The target is the protein component of ribonuclease P from Candidatus Wolfebacteria: MLQKFFRLPIQEWMKDKKSKTIAIKGNFFIVRKRENGKNFSRFGVLASAKVFRGAVKRNRIKRKIFEAIRVSGLCQIPGKDILISVLPVAAGLPEEKIMESLPIILEKI

The starting binder is an antibody Fv, made of heavy and light variable domains: VH: EVKLLESGGGLVKPGGSLKLSCTASGITISYYGMSWVRQIPEKRLEWVASIYVKGYTNYPDSVAGRFTISRDNVRNILYLQMSSLRSEDTALYYCARYGNFDYWGQGTLVTVSS VL: DIVMTQAAFSNPVTLGTSASISCRSTKSLVDDDGDTYLYWYLQKPGQSPQLLIYQLSNRFSGVPNRFSSSGSGTDFTLRISRVEAEDVGVYYCAQGLQPPYTFGGGTKLEIK

Predicted complex (target, then binder):
């Protein structure tokens, strides 16, 4: 799972109204990115109760997404804060189906 | 089934150059970080290069400026270009998937000797 | 750099008995969430390394449950219950907390 040092504090993201945000939309995810001025990148994951009923399922998918980010090496790349949200269209799909599309959108960041 | 197969090793004189290849099947390497790890003949494993999704690279000081990791995402091949080779670079070179090093190739031997 | 230290040889063991392999790091491998970035690899004779354990205690797919790993932030132990002949090889610990990612020198498992 992704080390906490590389995790984006989502509360700080939501408070920041000034930074330019670029969005990339995939089949089951939307990725929003901002410049952060650091020599590494940070990632946050949103998986709402509207998409995943129950905290256990939400935490399991978040951990899978963070592990995929860790093995991609994207956190070693300078300068970006990245927020990954699971789209409502993913509701009710098997986790494996949702996760199959993640490497594709990570490659586009 | 994931398979990684290294090639391009051989005997080279100090100061020489060599390019290693790692052909991957069962995995799309552009979706992952990839690494080269070498095994010095007497036992030791040493990480020597990583390439990340989006093409950023990282190296330890021991090889920085002499080794270049790259890949061809269309052909699904990982490369290690080695230059200014030294006797201490003699090792068996593996490609592996970055992160957990959960997939390894068979290795290709590089011998740097006069 | 984080130095990983292992003894070069384990105490020889009889087939069917337990073995332990120790590893020490110069820095705690525990992150802020309590995850421990310790890894174990087995290199059987003539083979490349293979992953056994990731993040302290998680067995990689296909690894028998007779392999287990535990430890503190700097002291770690791989335990093999009911050692089999196929377990012969060199066991490496490694840290995945921060670059440069580093390996121990390896511990050779010996059978009596």

Binder residues carry H: or L: for the heavy or light chain, and target residues have no prefix. Numbering runs sequentially along each chain rather than following an antibody scheme.

The site has two parts. The heavy chain covers a largely helical stretch from E67 to P78, along with residues from P103 to I109. The light chain meets the target's N-terminus, including M1, Q3 and the positively charged K4 and R7.

All structures and binding outcomes here are computed predictions, not assay results. Each trial applies script-chosen edits to the baseline, meaning the best design so far.

## Trial 1: L:Q98

Does L:Q98->F at least match the starting design? Yes, it is predicted to surpass it by a wide margin, and becomes the baseline.

Neither side chain at this CDR-L3 position makes a steady target contact in this comparison. Elsewhere, L:D31 gains a salt bridge with R7, settles against K4 and hydrogen-bonds to its backbone, while H:Y31 loses touch with I104. The benefit may therefore be indirect, arising from how the light-chain loops sit.

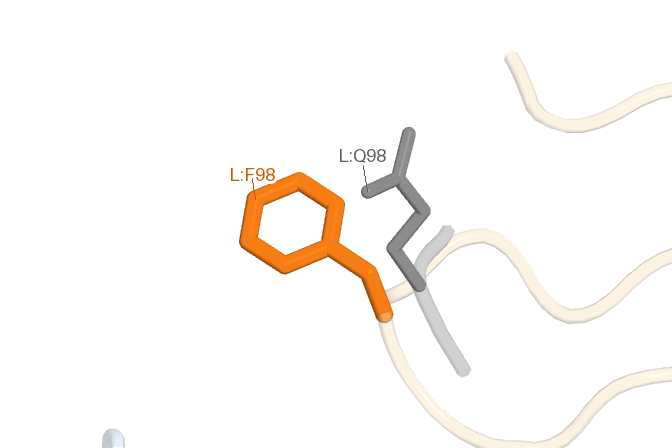
L:Q98->F, with the old side chain gray and the new one orange; target residues, blue in these close-ups, are too distant to appear here. The close-ups each come from a single predicted structure, whose polar contacts are dashed; the description keeps to bonds found in a majority of the models.

## Trial 2: H:N58

What is the expected effect of H:N58->E? It is expected to enhance binding, and the edit is kept.

In CDR-H2, asparagine only grazes Q76. Glutamate, one carbon longer, hydrogen-bonds to it, and H:Y56 also comes to rest against Q76. The added reach plausibly explains the gain. On the light chain, L:L97 picks up contact with Q3, though L:D33 loses a salt bridge with K4.

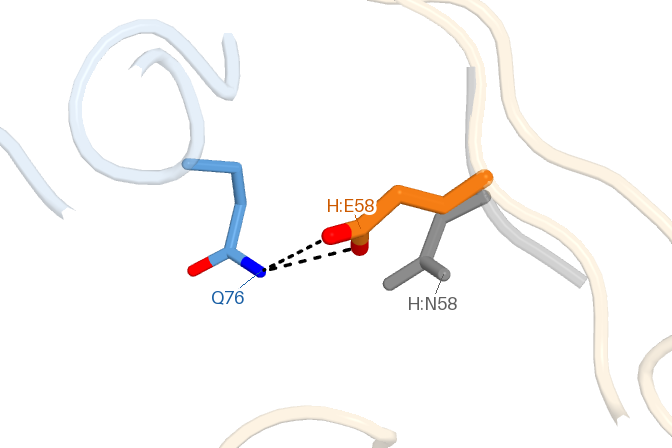
H:N58->E beside target residue Q76.

## Trial 3: L:Y37

How does L:Y37->L change engagement with the target? It greatly weakens predicted engagement, so the baseline stands.

This CDR-L1 tyrosine hydrogen-bonds to the backbone of M1 and L2 and lies against Q3. Leucine is hydrophobic but has neither the ring nor the hydroxyl. Their loss is a likely cause, although the variant cannot be placed reliably enough to read its contacts.

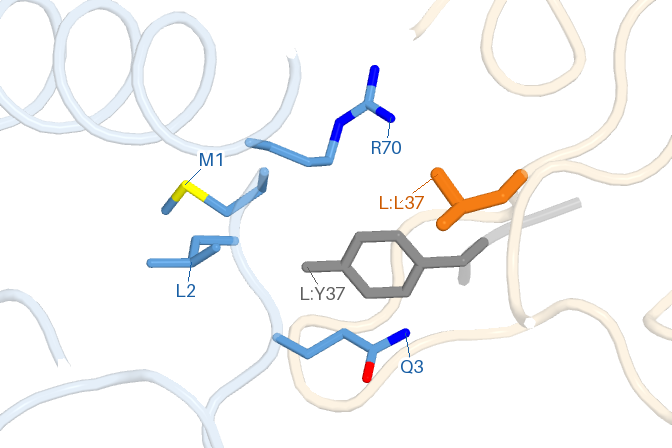
L:Y37->L with target residues M1, L2, Q3 and R70.

## Trial 4: L:Y37 again

Would the binder hold on more firmly with L:Y37->P? No, its modelled hold is far less firm, and tyrosine stays.

Proline cannot supply the hydrogen bonds to M1 and L2 either, and it restricts the loop's backbone. Again no dependable bound structure emerges. Both replacements suggest that the target's N-terminus favors a long side chain with a polar tip.

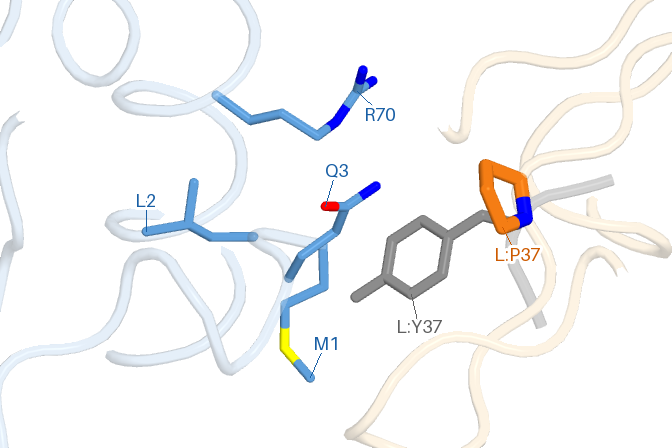
L:Y37->P with target residues M1, L2, Q3 and R70.

## Trial 5: H:Y31, H:Y52 and H:Y98

Are H:Y31->A, H:Y52->T and H:Y98->V together harmful or helpful? Very harmful, by the prediction, and none is kept.

These tyrosines span the heavy-chain CDRs. In the baseline, H:Y31 rests on P103 and E107, H:Y52 on G73 and Q76, and H:Y98 on V71 and G73. Glycine leaves room that broad rings can fill, and smaller side chains probably cannot. With the variant's placement uncertain and the edits combined, no single one can be blamed.

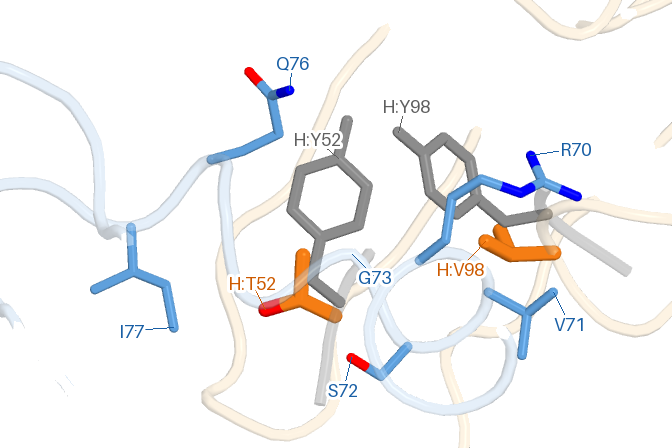
H:Y52->T and H:Y98->V near target residues V71, G73 and Q76.

## Trial 6: H:N100

What does H:N100->E do to affinity? It sharply lowers predicted affinity, leaving the baseline unchanged.

The CDR-H3 asparagine hydrogen-bonds to both E67 and R70, as a neutral amide can. Glutamate lies against R70 and forms a salt bridge with it, but also brings negative charge close to E67. L:L97 loses its packing against Q3 as well. The longer side chain may position its charge poorly between these oppositely charged neighbors.

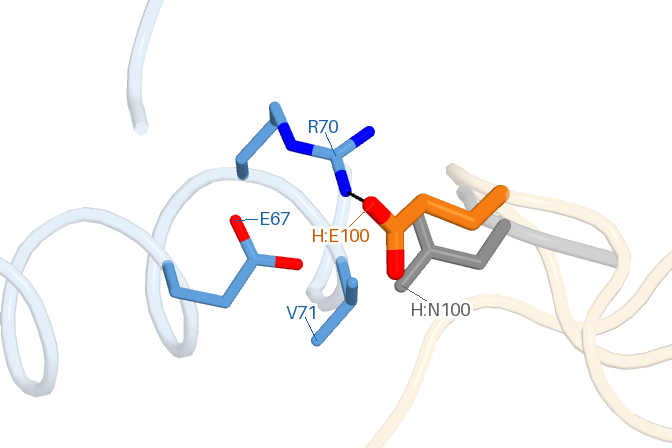
H:N100->E with target residues E67, R70 and V71.

## Trial 7: L:P99

Does L:P99->E clear the bar set by the baseline? No, it is predicted to fall far short and is dropped.

This CDR-L3 proline nestles against F6 and Q76, linking the two parts of the site. Glutamate instead forms a salt bridge with K108, and the binder shifts. H:Y56 and H:E58 lose their hold on Q76, and H:Y98 leaves V71. The new charge pair seems a poor trade for the original fit.

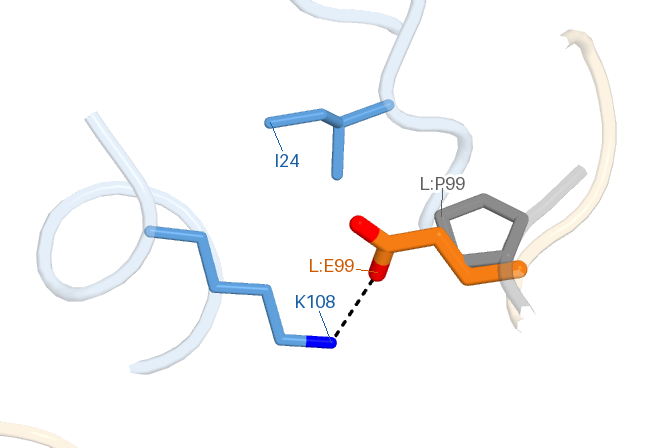
L:P99->E near target residues I24 and K108, with the old binder overlaid on the new pose.

## Trial 8: H:Y52, L:Y37 and L:Q55

What should we expect from combining H:Y52->R, L:Y37->Q and L:Q55->L? Binding is expected to diminish greatly, so the baseline stays.

The edits remove the ring covering G73 and Q76, the tyrosine bonded to M1 and L2, and a CDR-L2 glutamine that brushes M1, E67 and R70. The variant has no trustworthy bound arrangement. Losing the tyrosines is a plausible cause, but their effects are not isolated.

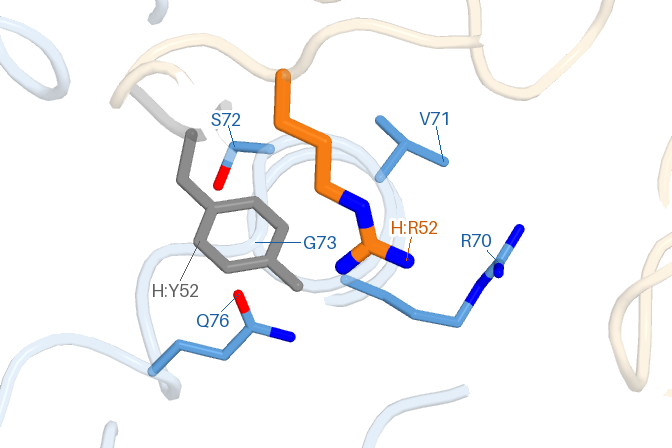
H:Y52->R with target residues R70, V71, S72, G73 and Q76.

## Trial 9: L:D31

How does L:D31->E alter engagement? It weakens computed engagement considerably and is not carried forward.

The CDR-L1 aspartate forms a salt bridge with R7, whereas glutamate lies against Q3 instead. H:Y56 and H:E58 also lose their contacts with Q76, and L:L97 its packing against Q3. Since the charge is unchanged, side-chain length appears to be what matters.

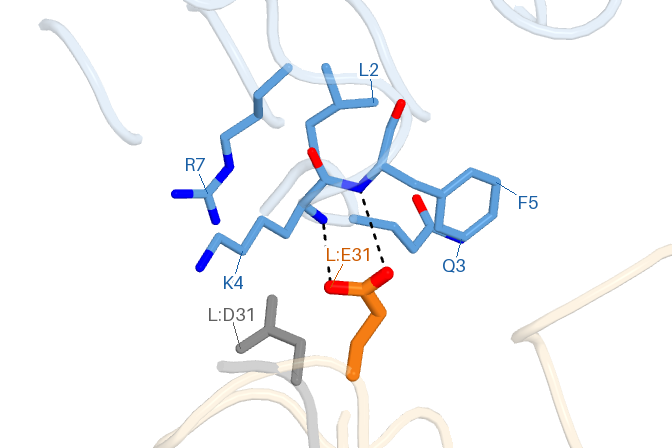
L:D31->E near target residues Q3, K4, F5 and R7.

## Trial 10: H:S30

Would H:S30->H give a firmer hold? No, the predicted hold is about as firm as before, and serine remains.

Both serine and histidine hydrogen-bond to E107 from this CDR-H1 position. The larger ring apparently fits, but does the same job.

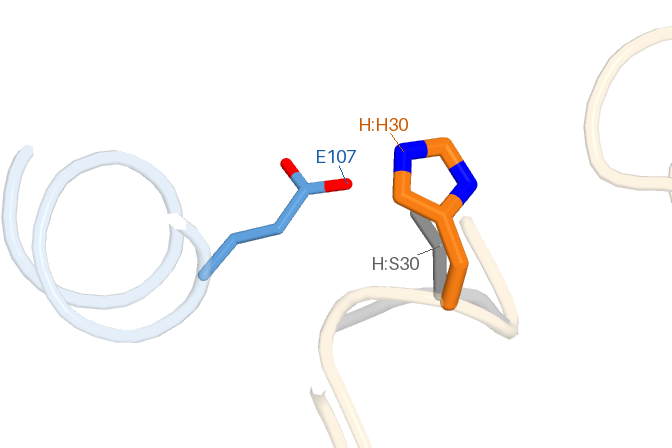
H:S30->H beside target residue E107.

## Trial 11: H:V53, H:G99 and H:N100

Do H:V53->L, H:G99->A and H:N100->D together harm or help? They help predicted binding, and all three enter the baseline.

In CDR-H2, leucine keeps the backbone hydrogen bond with S72 and the packing against S72 and L74, while exchanging contact with E107 for hydrophobic L106. In CDR-H3, alanine only skims R70 and V71, as glycine does. Aspartate replaces asparagine's hydrogen bonds with a salt bridge to R70, close to the negative E67. Elsewhere, the H:S30 bond to E107 and L:L97 packing against Q3 disappear.

Aspartate may fit better than the longer glutamate of trial 6, or leucine may offset its cost. This trial cannot separate those explanations.

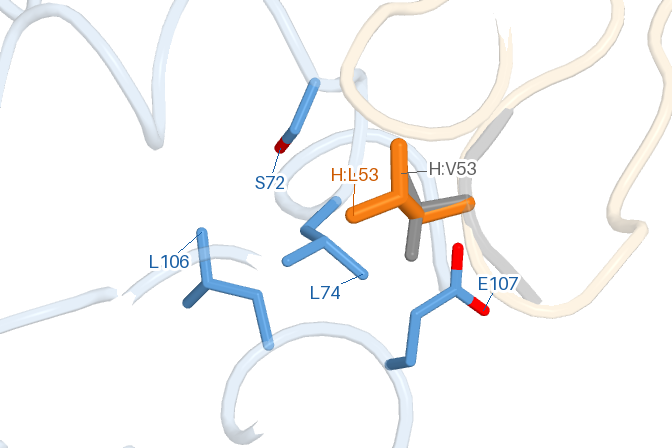
H:V53->L with target residues S72, L74, L106 and E107.

## Trial 12: H:Y56

What happens to affinity with H:Y56->G? Predicted affinity drops steeply, and the edit is discarded.

The CDR-H2 ring lies against the nonpolar I77 and P78, while glycine makes no lasting contact. H:K54 gains a hydrogen bond to the E107 backbone, but that seems too little to replace the lost packing. Glycine may also loosen the loop.

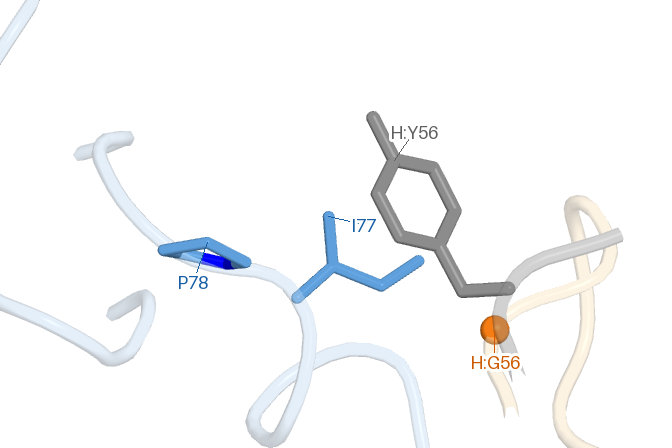
H:Y56->G with target residues I77 and P78.

## Trial 13: H:Y98

Is H:Y98->L at least as good as the baseline? No, it is predicted to be far worse, so tyrosine stays.

The CDR-H3 ring covers V71 and G73, whereas leucine finds no steady partner. The binder moves, separating H:Y32 from V71 and H:Y52 from Q76, and breaking the backbone hydrogen bond between H:G33 and V71. H:Y31 gains contact with I104 and E107, and H:Y52 with S72, apparently without compensating. The ring probably helps seat the whole heavy chain.

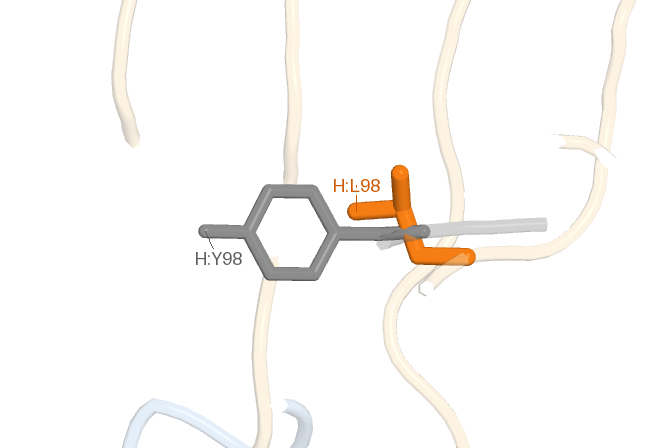
H:Y98->L, with the old binder overlaid on the new pose and no target residue near enough to draw.

## Trial 14: L:D31, L:Y39 and L:F98

What is the expected effect of L:D31->E, L:Y39->R and L:F98->M together? They are expected to diminish binding greatly, and none is retained.

In the current baseline, L:D31 lies against K4 and bonds to its backbone. Glutamate keeps that bond but leans toward Q3 and F5. L:Y39 grazes R70 and L:F98 now rests on F5, while neither replacement holds a steady contact. L:D33 trades its R7 salt bridge for contacts with K4, L:D32 leaves K4, and H:E58 loses its bond to Q76. Trial 9 makes the glutamate a suspect, though the other edits may contribute.

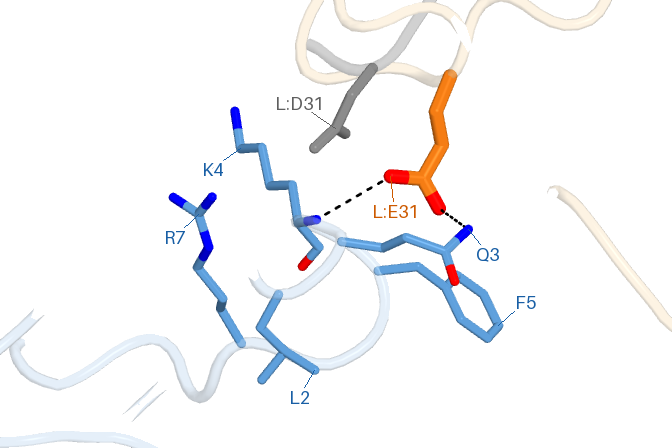
L:D31->E with target residues L2, Q3, K4, F5 and R7.

## Trial 15: H:K54

How does H:K54->V affect engagement? It leaves predicted engagement essentially unchanged, and the baseline keeps lysine.

This CDR-H2 lysine touches L74, I77 and I109, presumably through its hydrocarbon stem. Valine retains L74 and instead meets E107, adding a backbone hydrogen bond. The two arrangements seem to balance, suggesting that the positive charge is dispensable.

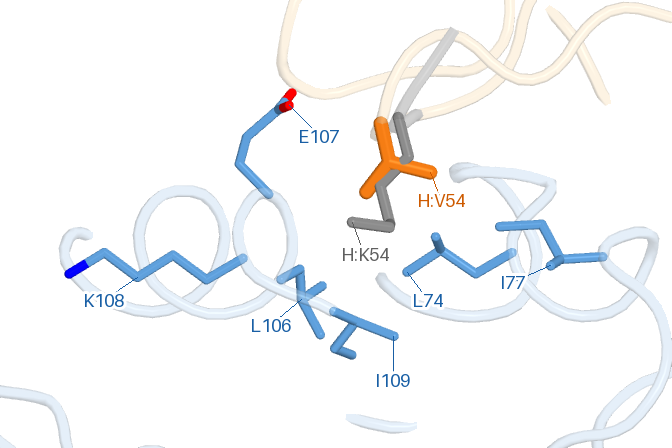
H:K54->V near target residues L74, I77, E107 and I109.

## The resulting design

The best design comes from trial 11 and carries L:Q98->F, H:N58->E, H:V53->L, H:G99->A and H:N100->D. It is predicted to bind far better than the start, with a confidently modelled interface.

Its sequence is: VH: EVKLLESGGGLVKPGGSLKLSCTASGITISYYGMSWVRQIPEKRLEWVASIYLKGYTEYPDSVAGRFTISRDNVRNILYLQMSSLRSEDTALYYCARYADFDYWGQGTLVTVSS VL: DIVMTQAAFSNPVTLGTSASISCRSTKSLVDDDGDTYLYWYLQKPGQSPQLLIYQLSNRFSGVPNRFSSSGSGTDFTLRISRVEAEDVGVYYCAQGLFPPYTFGGGTKLEIK

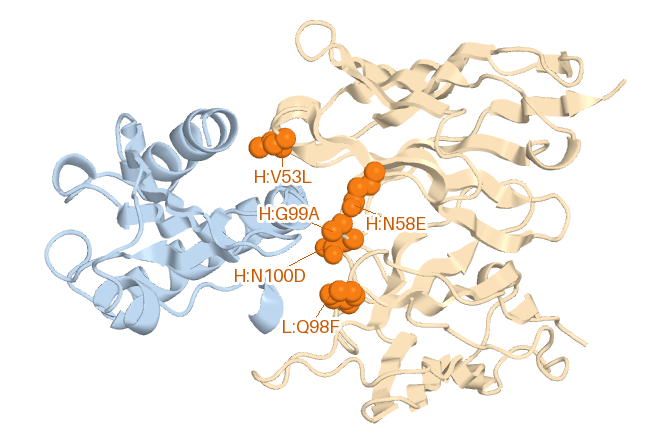
The final complex, with the target pale blue, the binder pale orange and side chains that differ from the start as orange spheres.

## What this target wants

The predictions favor tyrosines as the main supports: H:Y98 over V71 and G73, H:Y56 against I77 and P78, and L:Y37 at the N-terminal backbone. H:Y31 and H:Y52 also cover the target, though they are only tested alongside other edits.

Acidic side chains appear to need the right length, with glutamate at H:58 to reach Q76 and aspartate at L:31 beside K4 and R7. CDR-L3 does best with phenylalanine at L:98 and proline at L:99, near F5 and F6. H:L53, H:A99 and H:D100 are favored as a set, while H:30 tolerates histidine and H:54 valine.

The predictions argue against shrinking the supporting tyrosines, or placing glutamate at L:31, L:99 or H:100. A new salt bridge alone does not ensure better predicted binding here, and preserving the surrounding fit seems to matter more.